Interviewer: What is the target?

Designer: It is the THUMP domain of the tRNA pseudouridine synthase Pus10 from Acidilobus saccharovorans. The binder is a nanobody, and its site spans a helix and a neighbouring strand.

Interviewer: The target sequence is: QVYVELFGSPPEHRSCYICNDALDKFLDEMPQRVADAVKEWGGSTFLVGAKVDPGVIAREERIKAEFGLAFGESIKSEIKRELGKRAQQLGPKVSFDRPDVVVMVSFPDGSVSVQPRR

The starting nanobody is: QVQLVESGGGLVQTGDSLRLSCAASGRSISGYNLGWFRQAPGKERELVAAITSSGGSTYYADFAKGRFTISRDNAKNMLYLRMSSLKPEDTAVYYCAALLSGKNGFEEETYEYWGQGTQVTVSS

Here is the predicted structure of the unmutated complex.
């Protein structure tokens, strides 16, 4: 009720109540950038790591407390799962055991860094 | 063929910042991954940071994370390394290097073109 009046309908994901639109945009745009990073670094397999801005986390926790809302999956977990799934459709394969490249993404700013894994 | 020339090195004090530049000529760097390496006296040369041809992703060695920033300007054919919070152990000759995109950019042996290096000395 009050939440809906202030913020619109609750997001389907529940990982991000305030940042839902930013998260959707991020999940739409970043898979290609993840796949590109794997290719540009000469890899075929990857794993996604994620960093979430602490301010985003704090704001979401504040809204949860204010309106008695629940989170399902964490923002970090949703990013890792969805980017792995979507980027894999673009060529490279997810490897949980021995990825050629670990691709670290930052939400919401969109920066991408990599680490080698053996 | 690509020619690389570093500049911006010098003598600084602990805690200072310094920006290294690498000017490329001969051809555009837009198809190349670029990296900064360093070699301290008596040590092997090591990768400091690297950036992809698109600029879309970066790598930093553990000692560089949070203190160093790699960037590139393809229009100016330049690579940069901004170093902050410098320590005596950062004293080294710093080299820029280039590697055709799509190859393993984590290994020194894959880099095809190298600059002559610029000395950075950090005093206590």
């Amino acid at each position: 009720q009050v939440y809906v009046e202030l913020f619109g309908s609750p997001p389907e994901h529940r990982s991000c109540y305030i940042c839902n639109d930013a998260l959707d945009k991020f999940l739409d745009e970043m898979p290609q950038r993840v796949a590109d990073a794997v290719k540009e670094w000469g890899g075929s397999t990857f794993l996604v790591g994620a960093k979430v801005d602490p301010g985003v986390i704090a704001r979401e926790e504040r809204i949860k407390a204010e309106f008695g809302l629940a989170f399902g999956e964490s923002i970090k977990s949703e990013i890792k799962r969805e980017l792995g799934k979507r980027a894999q459709q673009l060529g490279p394969k997810v490897s949980f055991d021995r990825p050629d490249v670990v691709v670290m993404v930052s939400f919401p700013d969109g920066s991408v860094s990599v680490q080698p894994r053996r | 063929q690509v020619q690389l020339v570093e500049s911006g090195g010098g003598l600084v004090q602990t805690g200072d910042s310094l920006r290294l530049s690498c000017a490329a000529s001969g051809r555009s760097i837009s198809g190349y991954n670029l990296g900064w390496f360093r070699q301290a006296p008596g040590k092997e040369r090591e990768l400091v940071a690297a950036i992809t041809s698109s600029g879309g992703s970066t790598y930093y060695a553990d000692f560089a994370k949070g203190r160093f920033t790699i960037s590139r300007d393809n229009a100016k054919n330049m690579l940069y390394l901004r170093m902050s919070s410098l320590k005596p152990e950062d004293t080294a000759v710093y080299y820029c290097a280039a590697l055709l995109s799509g190859k393993n950019g984590f290994e020194e042996e894959t880099y095809e073109y190298w600059g002559q290096g610029t000395q950075v000395t950090v005093s206590s």

How do they meet?

Designer: The nanobody's CDR loops gather around the target's helix residues Glu40 and Trp41, while CDR2 also pairs with the target's strand at Val112 and Val114. Numbering is sequential along each chain, not an antibody scheme. All structures and binding effects here come from computation, not measurement.

Interviewer: Call the best design so far the parent. In CDR3, Phe106 rests against the target's Trp41, Val114 and Pro116. Would you expect F106Y to loosen the hold?

Designer: Yes, the predicted hold loosens greatly, and no reliable binding arrangement emerges. The added hydroxyl may be awkward in this largely nonpolar patch.

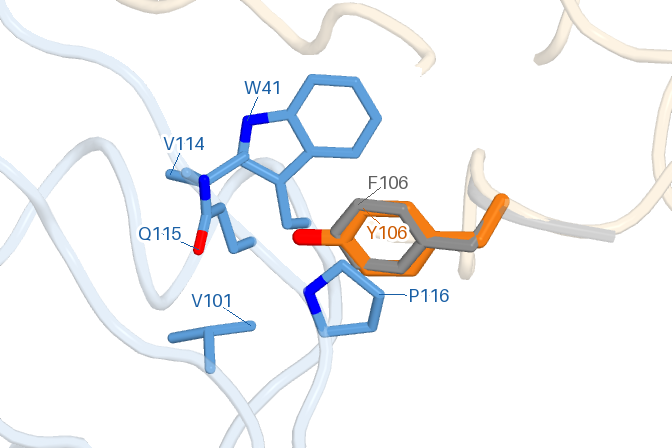
F106Y, with the old side chain gray, the new one orange, and target residues including Trp41, Val114 and Pro116 blue. Here and below, any dashes link polar atoms that lie close in one sampled model; the text follows the consensus of the predictions, so the two can differ.

Interviewer: Leu99 in CDR3 has no lasting contact with the target. L99V: keep or toss?

Designer: Keep; predicted binding improves, and this candidate becomes the parent. Valine makes no lasting contact either, so the contacts don't explain the gain.

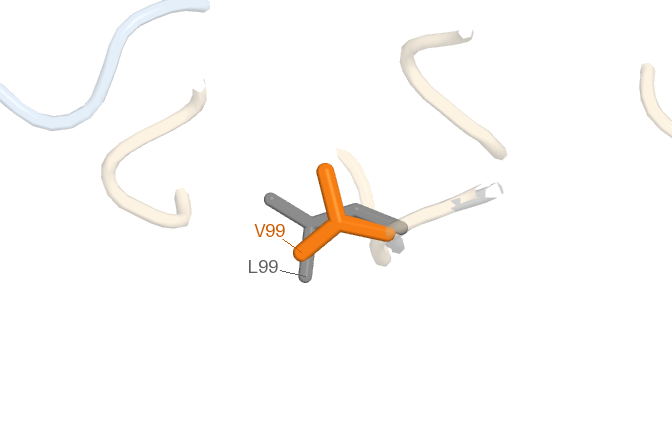
L99V, with no target residue near enough to draw.

Interviewer: Ser57 in CDR2 hydrogen-bonds to target Trp41 and touches Val112. Does S57T raise, lower or preserve binding?

Designer: It lowers predicted binding sharply, leaving the nanobody's placement uncertain. Threonine keeps the hydroxyl, so its extra methyl probably lacks room.

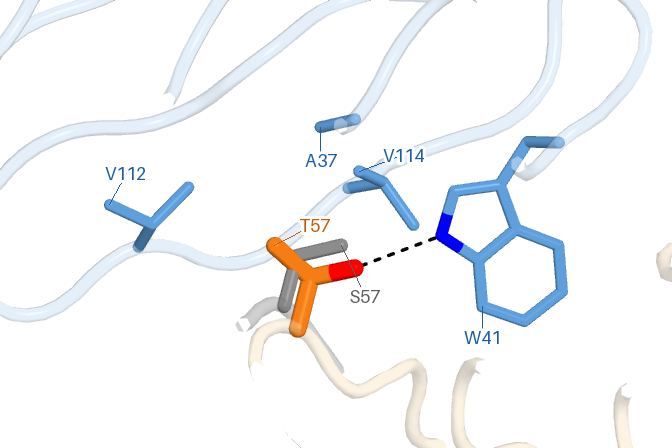
S57T beside target Ala37, Trp41, Val112 and Val114.

Interviewer: Gly102 in CDR3 hydrogen-bonds to target Glu40, backbone to backbone. Does G102E lose or gain affinity?

Designer: It loses a great deal of predicted affinity, with no dependable complex to inspect. Glutamate may crowd the close backbone approach and repel the target's Glu40.

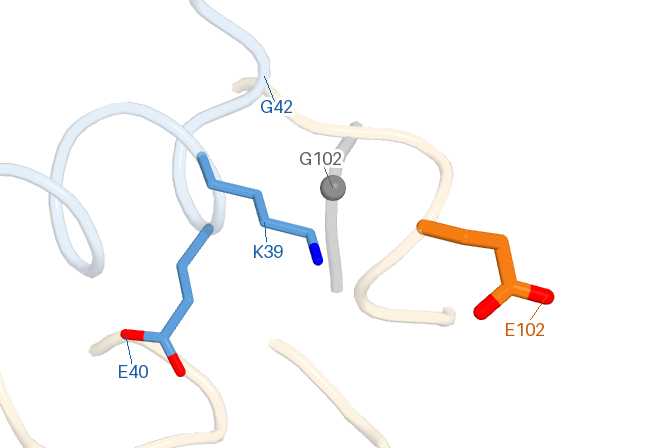
G102E laid onto the parent's pose, near target Lys39, Glu40 and Gly42.

Interviewer: In this parent, the binder's Phe106 touches target Trp41, Val114, Gln115 and Pro116. Does F106L hold on as well?

Designer: No, it is predicted to hold far less well. Leucine reaches only Trp41 and Val114. Elsewhere, binder Gly56 loses its bond to target Arg33, and binder Tyr59 leaves target Trp41. Leucine seems too small to replace the broad ring.

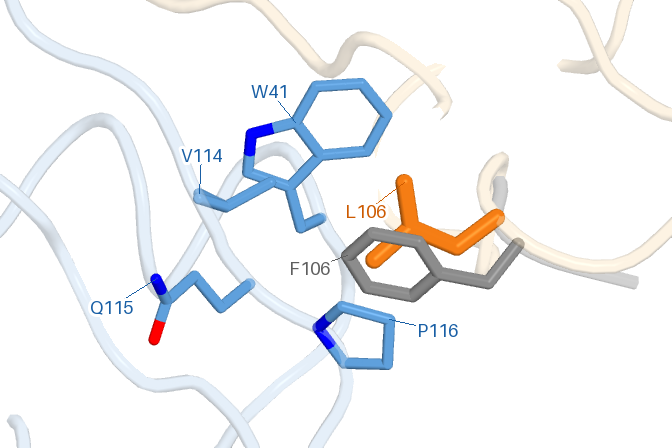
F106L with target Trp41, Val114, Gln115 and Pro116.

Interviewer: Ala50 in CDR2 sits against target Trp41. Would A50W loosen the hold?

Designer: Yes, the computed hold is much weaker, and the candidate finds no convincing fit. A bulky indole likely claims the space that the target's tryptophan needs.

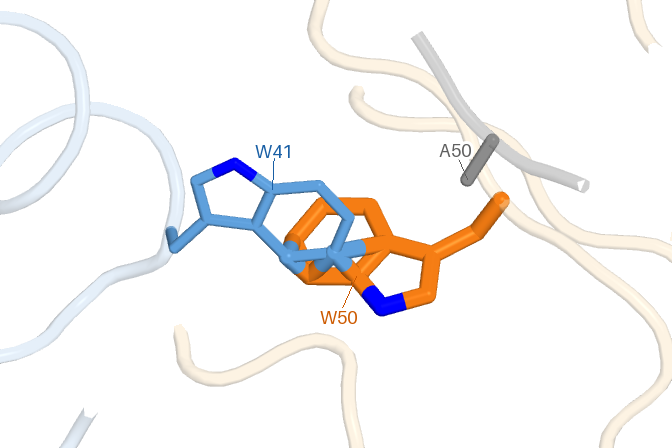
A50W next to target Trp41.

Interviewer: Gly105 in CDR3 only grazes target Trp41. G105Y: keep or toss?

Designer: Toss; modelled binding worsens severely, and the new contacts can't be trusted. The gap beside glycine is probably too narrow for a ring.

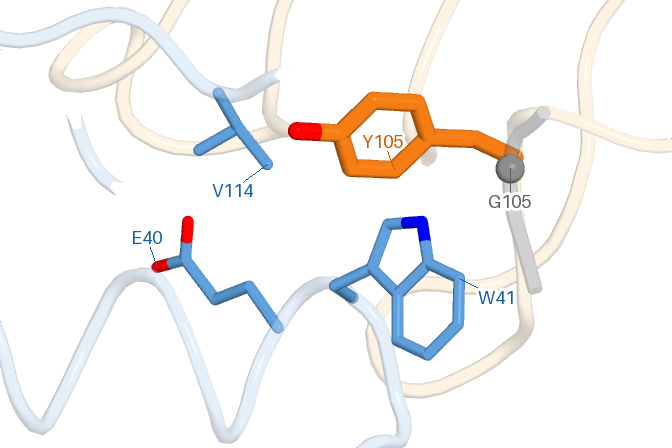
G105Y with target Glu40, Trp41 and Val114.

Interviewer: Ile51 in CDR2 has only marginal contact with target Trp41. Does I51P raise, lower or preserve binding?

Designer: It lowers predicted binding greatly, with no clear docking. Proline removes a backbone NH and restricts the chain, which may unsettle CDR2 in this parent.

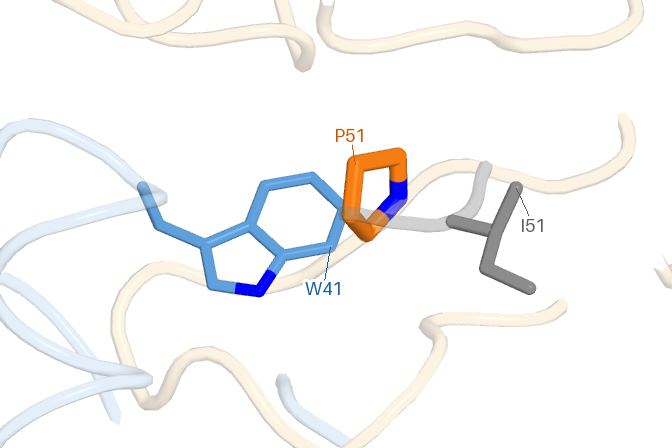
I51P laid onto the parent's pose, beside target Trp41.

Interviewer: The backbone of Gly56 in CDR2 hydrogen-bonds to target Arg33. Does G56S lose or gain affinity?

Designer: It loses heavily in the prediction, and the complex becomes uncertain. The turn may favor glycine's flexibility in this parent, but the contacts offer no firm explanation.

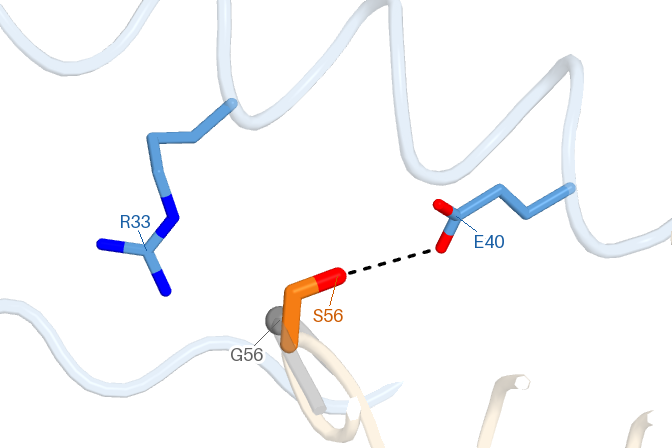
G56S near target Arg33 and Glu40.

Interviewer: Back to the binder's Gly105, just brushing target Trp41. Does G105A hold on as well as the parent?

Designer: No, it is expected to hold less well, although alanine now nestles against Trp41. It costs less than tyrosine, suggesting a penalty that grows with size.

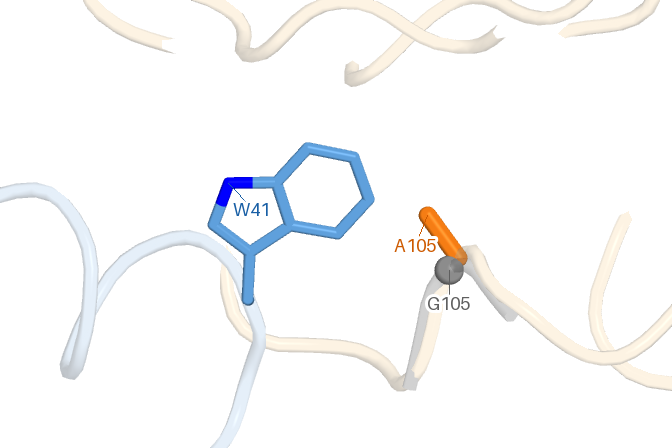
G105A beside target Trp41.

Interviewer: The binder's Gly102 has that backbone bond to target Glu40. Would G102Y loosen the hold?

Designer: Yes, the modelled hold loosens drastically, with no credible arrangement. Neutral tyrosine and charged glutamate both fare poorly, so this position probably needs glycine's smallness or backbone freedom.

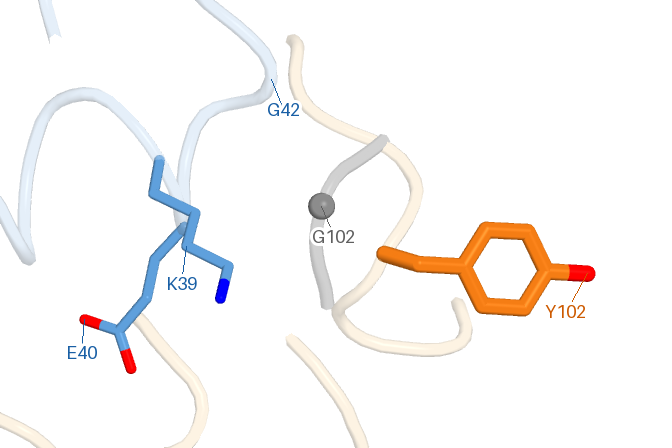
G102Y laid onto the parent's pose, near target Lys39, Glu40 and Gly42.

Interviewer: Tyr59 in CDR2 lies against target Trp41, Val114 and Pro116. Y59D: keep or toss?

Designer: Toss; predicted binding is far worse, and the placement is unresolved. A short, charged side chain is presumably a poor cover for that hydrophobic surface.

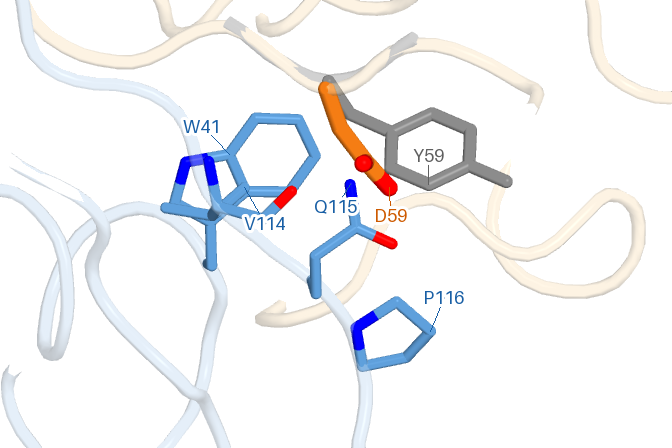
Y59D laid onto the parent's pose, with target Trp41, Val114, Gln115 and Pro116.

Interviewer: Thr52 in CDR2 hydrogen-bonds to target Glu40 and presses against both it and Trp41. Does T52S raise, lower or preserve binding?

Designer: It raises predicted binding greatly, and joins L99V in the parent. Serine keeps those contacts. Binder Asn33 now touches target Trp41, while binder Tyr59 leaves it and binder Phe106 leaves target Gln115. Dropping the methyl may let the helix settle more comfortably while preserving the hydroxyl's bond.

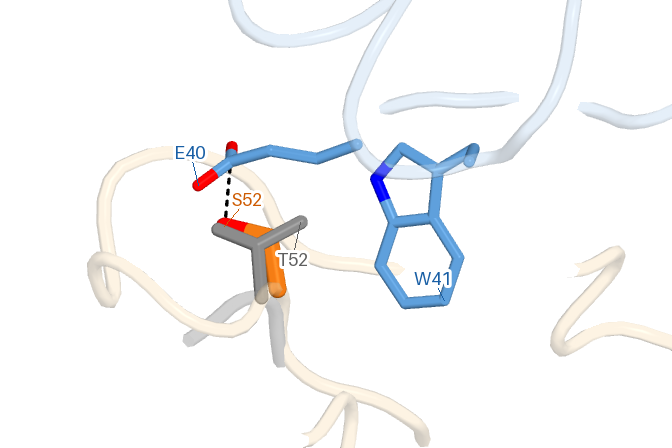
T52S with target Glu40 and Trp41.

Interviewer: The new parent's Phe106 contacts target Trp41, Val114 and Pro116. Does F106Y lose or gain affinity in this setting?

Designer: It loses predicted affinity, though less severely than before. Tyrosine keeps the same partners, so the cost may lie in burying its hydroxyl. This parent seems more forgiving.

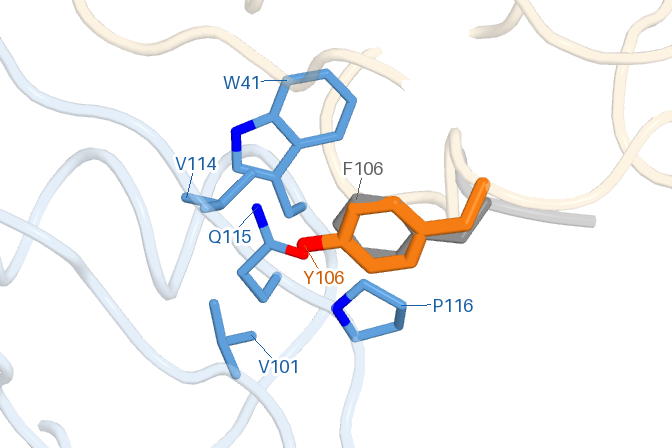
F106Y among target residues including Trp41, Val114 and Pro116.

Interviewer: The binder's Ser52 bonds to target Glu40 and touches it and Trp41. Does S52M hold on as well?

Designer: No, its computed hold is far poorer, with no well-defined complex. Methionine removes the hydroxyl and adds bulk where a small polar residue apparently fits best.

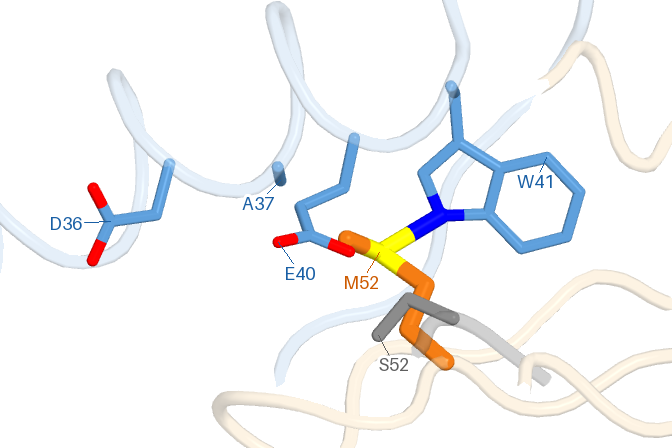
S52M with target Asp36, Ala37, Glu40 and Trp41.

Interviewer: The binder's Gly56 still bonds through its backbone to target Arg33. Would G56D loosen the hold?

Designer: No, the predicted hold is about unchanged, and the parent stays. Aspartate forms a salt bridge with Arg33 instead. Binder Phe106 regains target Gln115, while binder Asn33 loses target Trp41. The charge pair may offset giving up glycine, but G56S has a different parent, so charge alone can't be credited for the contrast.

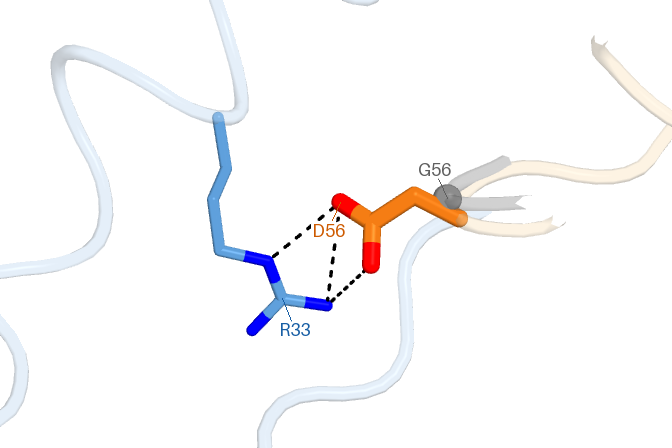
G56D beside target Arg33.

Interviewer: Ser101 in CDR3 scarcely reaches target Glu40. S101Y: keep or toss?

Designer: Toss; modelled binding worsens, even though tyrosine lies against target Lys39 and Glu40. Covering charged residues with a ring may cost more in lost hydration than it returns.

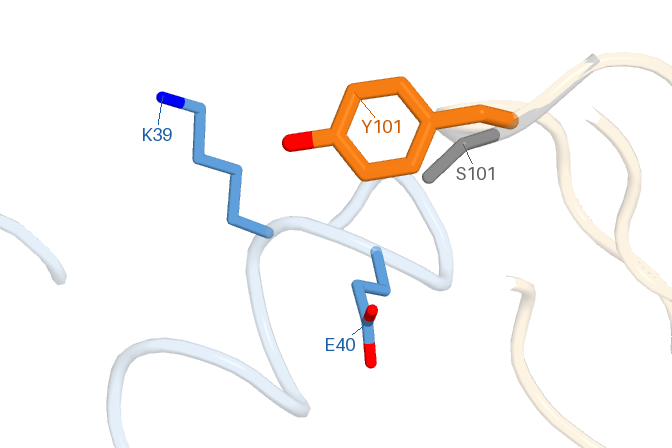
S101Y with target Lys39 and Glu40.

Interviewer: The binder's Ile51 still only skims target Trp41. With Ser52 next door, does I51P raise, lower or preserve binding?

Designer: It roughly preserves predicted binding, so the parent stays. Proline also just skims Trp41. Binder Tyr59 regains that tryptophan and binder Asn33 loses it, while the backbones of binder Tyr60 and Lys103 bond to target Gln115 and Gly42, respectively. Since this mutation is so costly beside Thr52, serine may give CDR2 room to adjust.

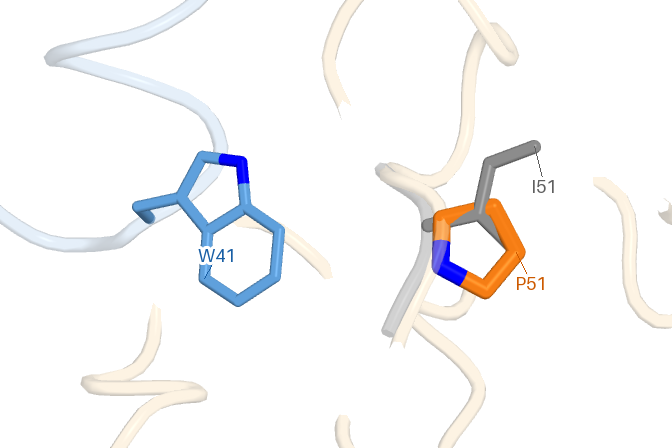
I51P next to target Trp41.

Interviewer: Which design comes out best overall?

Designer: The one carrying L99V and T52S. It is predicted to bind far better than the start, with a confidently modelled interface. Its sequence is: QVQLVESGGGLVQTGDSLRLSCAASGRSISGYNLGWFRQAPGKERELVAAISSSGGSTYYADFAKGRFTISRDNAKNMLYLRMSSLKPEDTAVYYCAAVLSGKNGFEEETYEYWGQGTQVTVSS

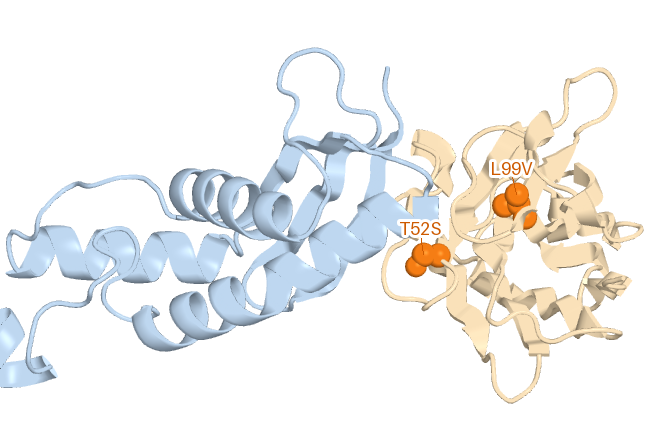
The whole final complex, with the target pale blue, the binder pale orange, and the side chains changed by L99V and T52S as orange spheres.

Interviewer: So what does this target want from a binder?

Designer: The predictions favor a close fit around the target's Glu40 and Trp41. Glu40 takes hydrogen bonds from small hydroxyl residues, the binder's Ser52, Ser53 and Ser54, while its backbone bonds to binder Asn33 and Gly102. Trp41 suits small neighbours, namely binder Ala50, Ser52, Ser57 and Gly105, alongside the plain ring of Phe106.

Along the strand, binder Thr58 pairs its backbone with target Val112 and Val114, and the binder's aromatic Tyr59 and Phe106 cover target Val114 and Pro116. Away from the contacts, valine is favored over leucine at binder position 99.

The predictions argue against added bulk at binder positions 50, 52, 57 and 101, replacing glycine at 102 or 105, aspartate at 59, and tyrosine or leucine at 106. Proline at 51 and aspartate at 56 are each tolerated alongside Ser52, without benefit. Extra contact alone does not improve predicted binding here: the favored binder keeps small residues against the helix and aromatic rings over the hydrophobic strand.